# Mutating a nanobody against ribonuclease VapC

Target, the bacterial ribonuclease VapC: MVALPDLVLDTHACIFALVAPHRLGRRARAAMRRVEQGRETAWIPAVVLAEVALLRELRRIDIGHADVRDALEEIPSLRFLPLDLPQLDEFVAAGAIREAFDRLIIAAARSVGAKLVTRDARIQESGLVQTVWD

Starting nanobody, numbered sequentially along the chain: QVQLQESGGGSVQAGGSLRLSCVASGSTSGSYVMDWYRQAPGKQRELVAGIISDFDIEYGDFVKGRFTISRDNAKNTVYLQMDSLKPEDTAVYYCAANRLIKFLKLFTYWGHGTQVTVSS

A model of the two together, with the target as the first chain:
Amino acid sequence: MVALPDLVLDTHACIFALVAPHRLGRRARAAMRRVEQGRETAWIPAVVLAEVALLRELRRIDIGHADVRDALEEIPSLRFLPLDLPQLDEFVAAGAIREAFDRLIIAAARSVGAKLVTRDARIQESGLVQTVWD
Amino acid sequence: QVQLQESGGGSVQAGGSLRLSCVASGSTSGSYVMDWYRQAPGKQRELVAGIISDFDIEYGDFVKGRFTISRDNAKNTVYLQMDSLKPEDTAVYYCAANRLIKFLKLFTYWGHGTQVTVSS
């Protein structure tokens, strides 16, 4: 039996899935549809929830923590990924990435062996994690 | 329910400018994103620009820096500044508001559209 690949969402992917799904890249949207159908698992790292909450507080987006929590409760294959020691081990190993939120998101994906759903070209080009977008 | 009122369309010579406005009114419960689309005769409706507050702005490939989307949250208004207009930009321009229903599911409210005509 071959296990289905897991996905990790970055902050843009999480926000787009909730407020602008048509802005997801073609393969990212297809992957999110498979998550909705229960065919794949997607993880939302703790740092992504923190960033959504901060963006809402700064009034840069109109959704917030409660909206992400509602999605997690409604979609069984959309899972919260708590920050843990394996993620911090991967964070230590990813020292080439200078931005802390990006580094924690990459570390989350690496810790669970998942592809990262991201449009960030620097992350896509880094080779540190497999990515999904277009 | 959300109602959308577009304004600012009209006729202009190539190279000219227009500023479109879209005012949203009614219930705004459940977060939403406001976009501009356009549809030329015989073509499919296509995204012109979309804005999520000051978090993210996206433009259709054809825009190539000629248009600028902006939003005034206090007035529930989205603007589209269109500069360096070309005859190819002739279309009906629609305001759209996307309301969250659930993960990956939005309901889109559409305005009635405003005609933009660019003559050679």
């Amino acid at each position: 039996m071959v296990a289905l690949p897991d996905l990790v969402l970055d902050t843009h992917a999480c926000i787009f899935a909730l407020v602008a799904p048509h802005r997801l890249g073609r393969r990212a949207r297809a992957a999110m549809r498979r998550v909705e159908q229960g065919r794949e698992t997607a993880w939302i790292p703790a740092v992504v929830l923190a960033e959504v909450a901060l963006l809402r507080e700064l009034r840069r987006i109109d959704i917030g923590h409660a909206d992400v929590r509602d999605a997690l409760e409604e979609i069984p294959s959309l899972r919260f990924l708590p920050l843990d020691l394996p993620q911090l081990d991967e964070f230590v190993a990813a020292g080439a990435i200078r931005e802390a939120f990006d580094r924690l998101i990459i570390a989350a994906a690496r810790s669970v062996g998942a592809k990262l759903v991201t449009r960030d070209a620097r992350i896509q080009e880094s080779g540190l994690v497999q990515t999904v977008w277009d | 329910q959300v109602q959308l009122q577009e304004s600012g369309g009209g006729s202009v010579q190539a190279g000219g400018s227009l500023r479109l406005s879209c005012v949203a009114s009614g219930s705004t419960s459940g977060s939403y994103v406001m976009d501009w689309y356009r549809q030329a005769p015989g073509k499919q409706r296509e995204l012109v620009a979309g804005i999520i507050s000051d978090f993210d702005i996206e433009y259709g490939d054809f825009v190539k820096g000629r248009f600028t989307i902006s939003r005034d949250n206090a007035k529930n208004t989205v603007y589209l500044q269109m500069d360096s207009l070309k005859p190819e930009d002739t279309a009906v321009y629609y305001c759209a508001a996307n309301r969250l229903i659930k993960f990956l599911k939005l309901f889109t409210y559409w305005g009635h559209g405003t005609q933009v005509t660019v003559s050679s």

All structures and binding outcomes here were predicted from modelled interfaces, not measured.

## Glu58→Val and Phe103→Pro

The first candidate combined Glu58→Val in CDR2 with Phe103→Pro in CDR3 and was expected to be a far weaker binder than the starting design. Glu58 had formed a salt bridge with target Arg23, while Phe103 had rested against target Ala17, Glu36, Ile75 and Leu78. With the charge and the ring both gone, no reliable complex emerged, and neither mutation could be blamed individually.

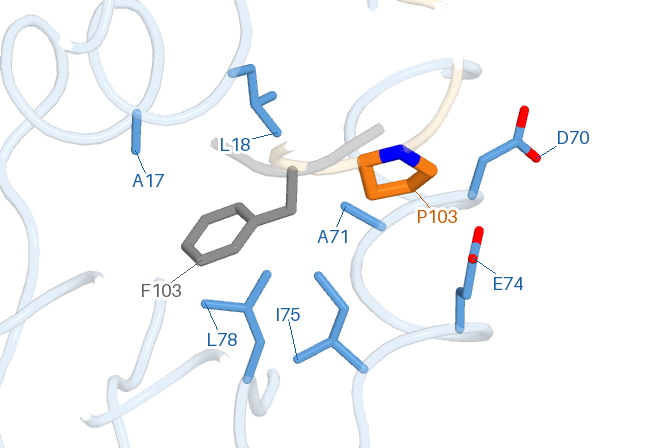
Phe103→Pro near target Ala17, Ile75 and Leu78, with the old side chain gray, the new one orange and target residues blue. Here and below, any dashes link polar atoms that lie close in one sampled model; the description keeps to bonds found in a majority of the models.

## Ile51→Trp

Ile51→Trp in CDR2 also gave a much weaker predicted binder. Ile51 had only grazed target Arg23, so lost contacts hardly explained why the mutant could not be placed with confidence. The bulky indole may have disturbed the loop's own packing.

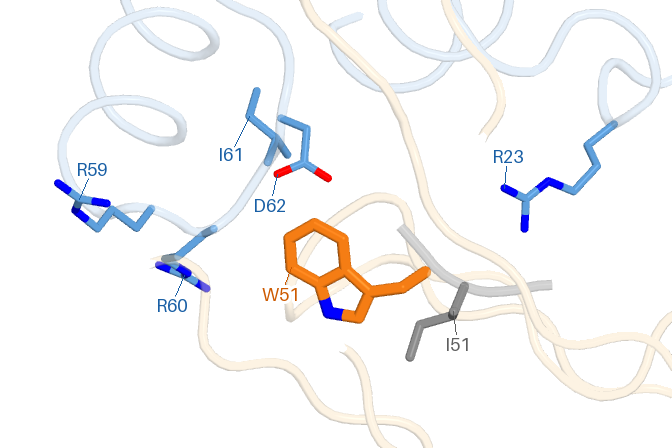
Ile51→Trp with target Arg23 and Arg59 through Asp62.

## Ser53→Arg

With Ser53→Arg in CDR2, the nanobody was expected to be a stronger binder, and it became the incumbent. Serine had leaned only on target Arg60. Arginine lay along the target's Arg60, Ile61 and Asp62, hydrogen-bonding to the Arg59 backbone and forming a salt bridge with Asp62. Its reach and charge apparently outweighed the loss of binder Ser31's contacts with Asp62 and binder Glu58's salt bridge to target Arg23.

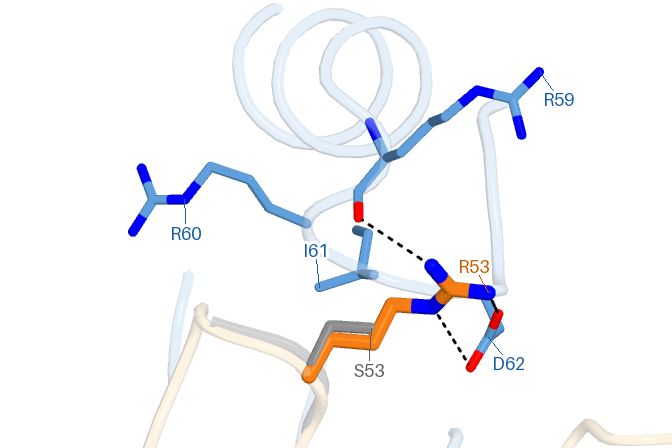
Ser53→Arg beside target Arg59, Arg60, Ile61 and Asp62.

## Phe55→Thr and Phe103→Trp

Pairing Phe55→Thr in CDR2 with Phe103→Trp in CDR3 was predicted to make a far weaker binder than the incumbent. Phe55 had nestled among target His12, Ile15, Leu55, Arg60 and Ile61, a largely nonpolar site that threonine would probably underfill. No convincing pose was found, however, and this candidate alone could not separate the two mutations.

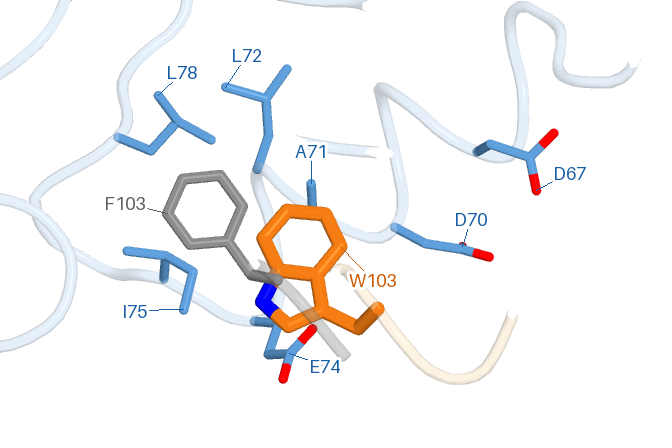
Phe103→Trp laid onto the earlier design's pose, near target Ala71, Glu74, Ile75 and Leu78.

## Leu104→Ile

Leu104→Ile in CDR3 left the expected binding about the same and was not kept. Isoleucine preserved the backbone hydrogen bond to target Ala17 and the packing against Ala17, Met32, Arg33 and Glu36, while adding target Pro21. Either aliphatic shape seemed to suit this helical surface.

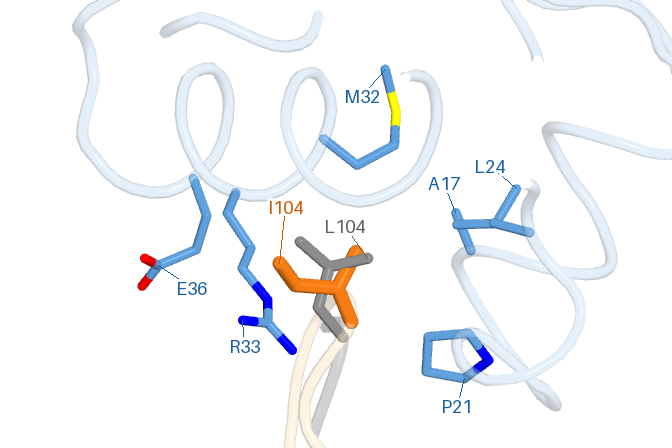
Leu104→Ile among target Ala17, Pro21, Met32, Arg33 and Glu36.

## Gly50→Arg

A far weaker binder was expected from Gly50→Arg in CDR2. Glycine had scarcely reached target Arg23, whereas the new side chain pressed against it, and binder Ile52 lost its own contact there. Crowding and repulsion between the two positive charges were plausible causes.

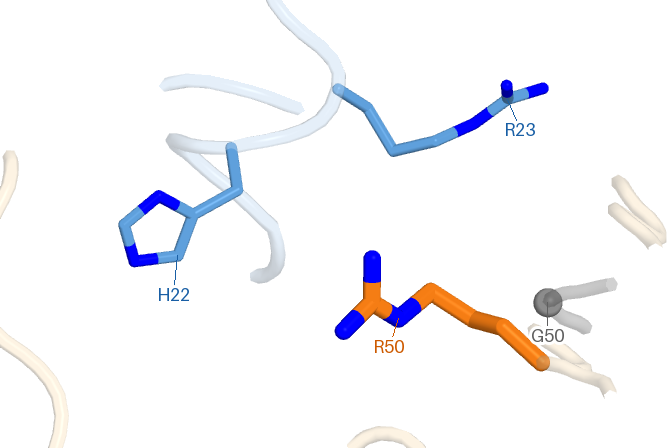
Gly50→Arg next to target His22 and Arg23.

## Phe55→His and Phe103→Trp

The candidate carrying Phe55→His and Phe103→Trp was expected to be a much weaker binder. Both phenylalanines had covered hydrophobic target patches, and their replacements yielded no trustworthy complex. Histidine kept a ring at position 55, but a smaller, more polar one, perhaps ill suited to target Ile15, Leu55 and Ile61. The accompanying tryptophan again clouded the interpretation.

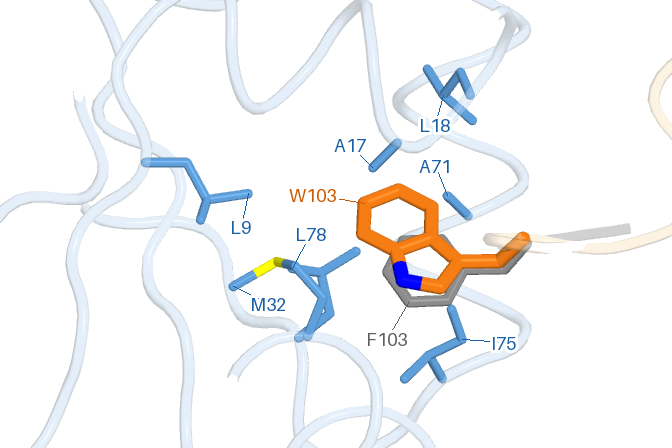
Phe103→Trp surrounded by target Leu9, Leu18, Met32 and Ile75.

## Phe103→Trp

On its own, Phe103→Trp was predicted to make neither a stronger nor a weaker binder, so the incumbent stood. The indole retained target Ala17, Ile75 and Leu78, left Glu36, and reached Leu9, Leu18, Met32 and Ala71. Elsewhere, binder Glu58 regained its salt bridge and Leu104 lost target Glu36. Because tryptophan was tolerated, replacing Phe55 became the likely problem in both earlier pairings.

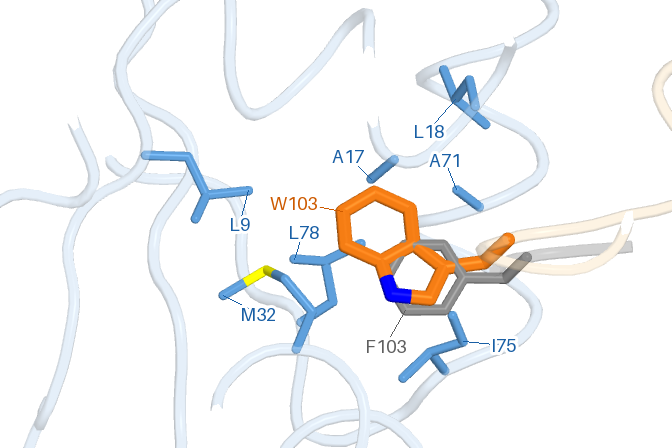
Phe103→Trp with target Leu9, Ala17, Leu18, Met32, Ala71, Ile75 and Leu78.

## Lys102→Arg and Phe103→Leu

Together, Lys102→Arg and Phe103→Leu in CDR3 were expected to give a stronger binder, and both were carried forward. Position 102 remained peripheral, brushing target Glu74 and now Glu36. Leu103 held target Ala17, Ile75 and Leu78 and exchanged Glu36 for Met32, a more natural partner for a hydrocarbon.

In CDR2, Gly50 and Asp56 gained backbone hydrogen bonds to target Arg23, and Ile52 reached target Ile61. Binder Asp35 lost its hydrogen bond to target His22, and Leu104 its contact with Glu36. The benefit could not be assigned to either mutation alone.

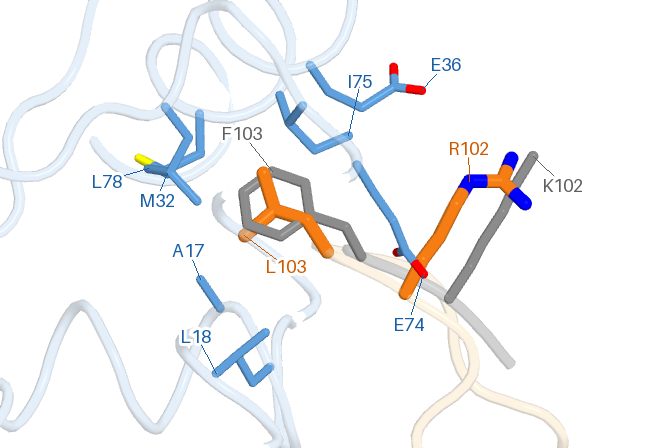
Lys102→Arg and Phe103→Leu near target Ala17, Met32, Glu36, Glu74 and Ile75.

## Tyr32→Asn and Asp54→Arg

Tyr32→Asn in CDR1 plus Asp54→Arg in CDR2 produced a far weaker predicted binder. Tyr32 had hardly met the target, while Asn32 contacted its Val19 and hydrogen-bonded to its Asp62 backbone. Arg54 made hydrogen bonds with target Leu58 and Arg60, but Asp54's salt bridge to Arg60 was gone, as was binder Ile52's contact with target Ile61. The charge reversal may have cost more than the new bonds returned, though it was not tested alone.

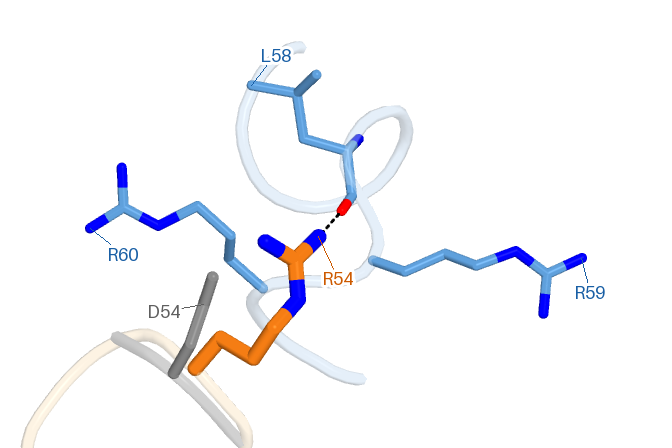
Asp54→Arg beside target Leu58, Arg59 and Arg60.

## Leu104→Pro

Leu104→Pro was expected to make a much weaker binder. Leucine had joined side-chain packing to a main-chain hydrogen bond with target Ala17, both of which isoleucine had preserved. Proline lacks an amide hydrogen and restricts the backbone, which could explain why no dependable pose emerged.

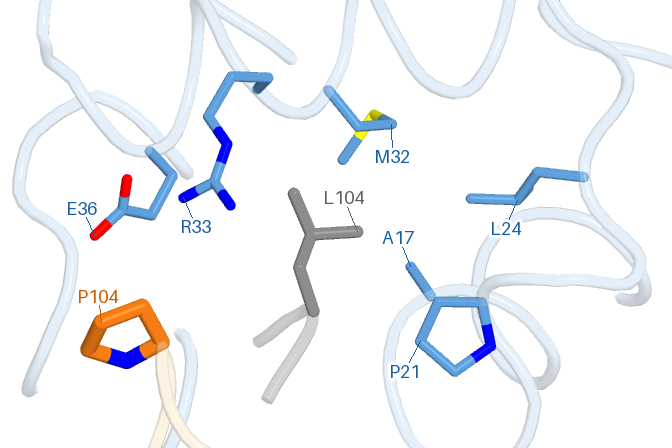
Leu104→Pro laid onto the earlier design's pose, near target Ala17, Met32 and Arg33.

## Leu103→Ile

The Leu103→Ile candidate was expected to be a weaker binder than the incumbent. Isoleucine kept target Ala17 and Ile75 but traded Met32 and Leu78 for Leu18 and Ala71. Binder Leu104 shifted from target Arg33 to Glu36, and binder Ile52 lost target Ile61. Branching closer to the backbone probably seated the loop less well.

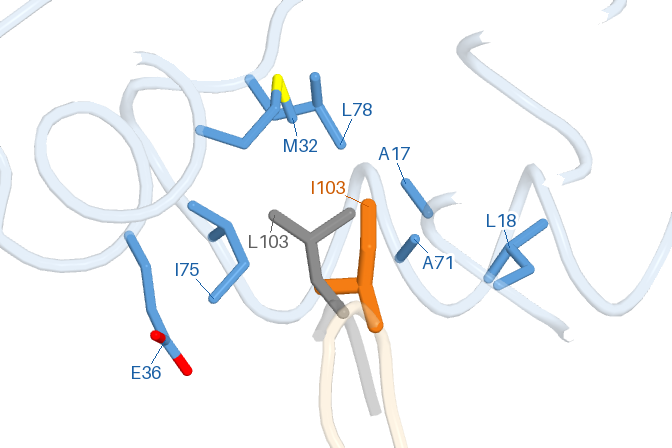
Leu103→Ile among target Leu18, Met32, Ala71, Ile75 and Leu78.

## Leu103→Tyr

For Leu103→Tyr, the prediction was a far weaker binder. Tyrosine left leucine's hydrophobic patch and lay against target Glu74, while binder Gly50, Asp56 and Glu58 each lost an interaction with target Arg23. Size alone was an unlikely cause, since phenylalanine and tryptophan had fitted. More probably, the patch could not satisfy a buried hydroxyl.

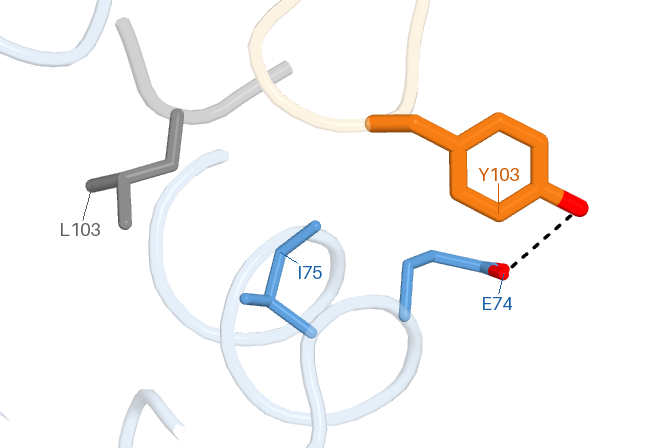
Leu103→Tyr near target Glu74 and Ile75, with the old binder laid onto the new pose.

## Leu100→Gly

Leu100→Gly in CDR3 was expected to make a stronger binder, and this candidate became the incumbent. Leucine had packed against target Leu18 and Asp67, whereas glycine merely skimmed Leu18. Binder Leu103 gained target Glu36 and lost Leu78. These contacts did not explain the improvement, although glycine's backbone freedom may have relieved strain in the loop.

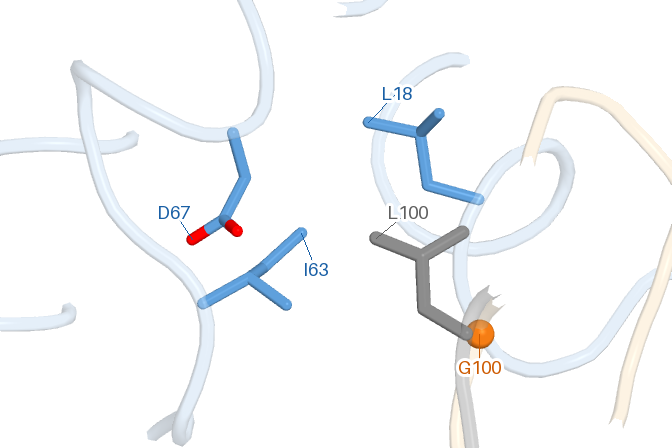
Leu100→Gly with target Leu18, Ile63 and Asp67.

## Tyr32→Asn and Ile101→Ala

A weaker binder was predicted when Tyr32→Asn in CDR1 accompanied Ile101→Ala in CDR3. The old residues had made little or no target contact. Asn32 now met target Asp62, Ala101 met target Asp67, and binder Arg102 formed a salt bridge with target Glu74. The losses perhaps mattered more: binder Asp56's backbone bond to target Arg23, Leu103's packing on target Met32, and Leu104's on target Ala17.

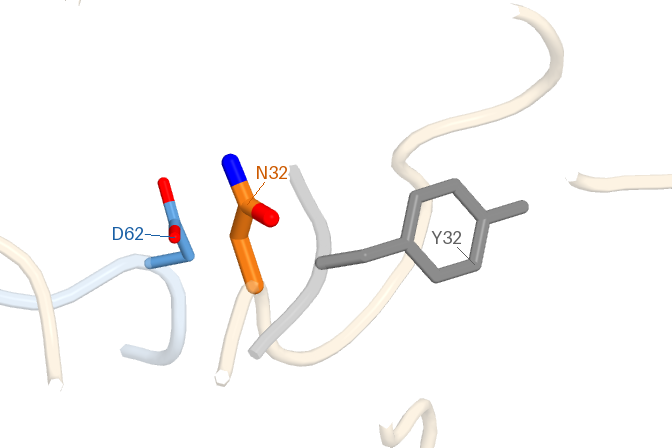
Tyr32→Asn beside target Asp62.

## Asp54→Gln

With Asp54→Gln in CDR2, the nanobody was expected to be a far weaker binder. Neutral glutamine could not reproduce aspartate's salt bridge to target Arg60, and no reliable complex was found. Together with the earlier arginine substitution, this suggested that the site favored a short, negatively charged side chain.

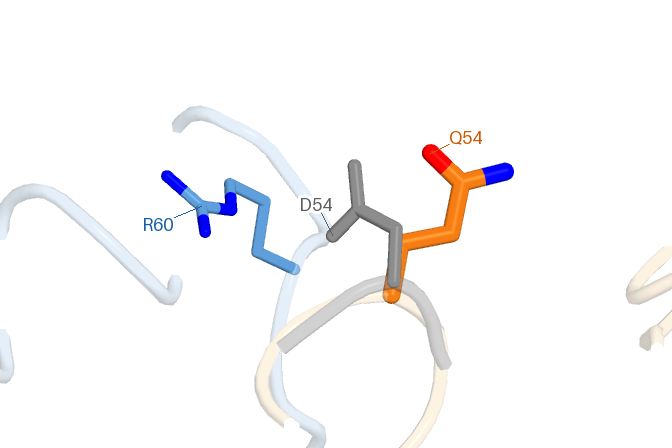
Asp54→Gln next to target Arg60.

## The resulting design and what VapC favored

The best design carried Ser53→Arg, Leu100→Gly, Lys102→Arg and Phe103→Leu. Its interface was modelled with confidence, and it was expected to be a far stronger binder than the starting nanobody.

Final sequence: QVQLQESGGGSVQAGGSLRLSCVASGSTSGSYVMDWYRQAPGKQRELVAGIIRDFDIEYGDFVKGRFTISRDNAKNTVYLQMDSLKPEDTAVYYCAANRGIRLLKLFTYWGHGTQVTVSS

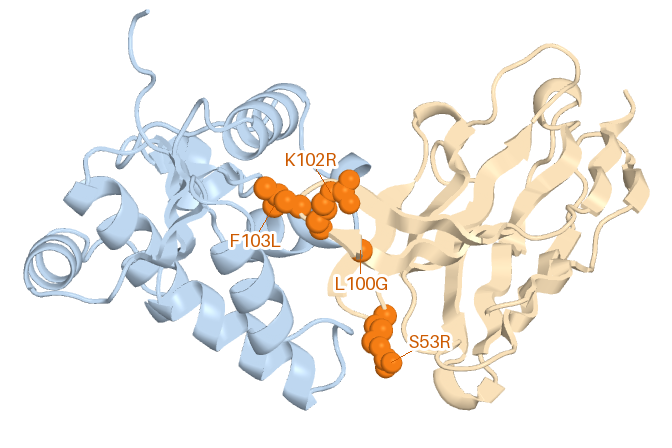
The final complex, with VapC pale blue, the nanobody pale orange and the side chains that differ from the start as orange spheres.

In CDR2, the predictions favored a hydrophobic anchor flanked by complementary charges. Phe55 sat against target Ile15, Leu55 and Ile61, with Ile52 on target Phe16 and Arg23. Arg53 paired with target Asp62, Asp54 with target Arg60, Asp56 with target Arg23 and Arg119, and Glu58 with that same Arg23.

In CDR3, they favored glycine over leucine at 100 and a nonpolar residue at 103, where leucine, introduced alongside Arg102, fared best. Position 104 accepted leucine or isoleucine, with its backbone bonded to target Ala17. Binder Leu106 and CDR1's Val33 covered target Val19 but were never varied.

The predictions argued against arginine at binder position 50, tryptophan at 51, losing the acid at 54, polar replacements at 55, isoleucine or tyrosine at 103, and proline at 104.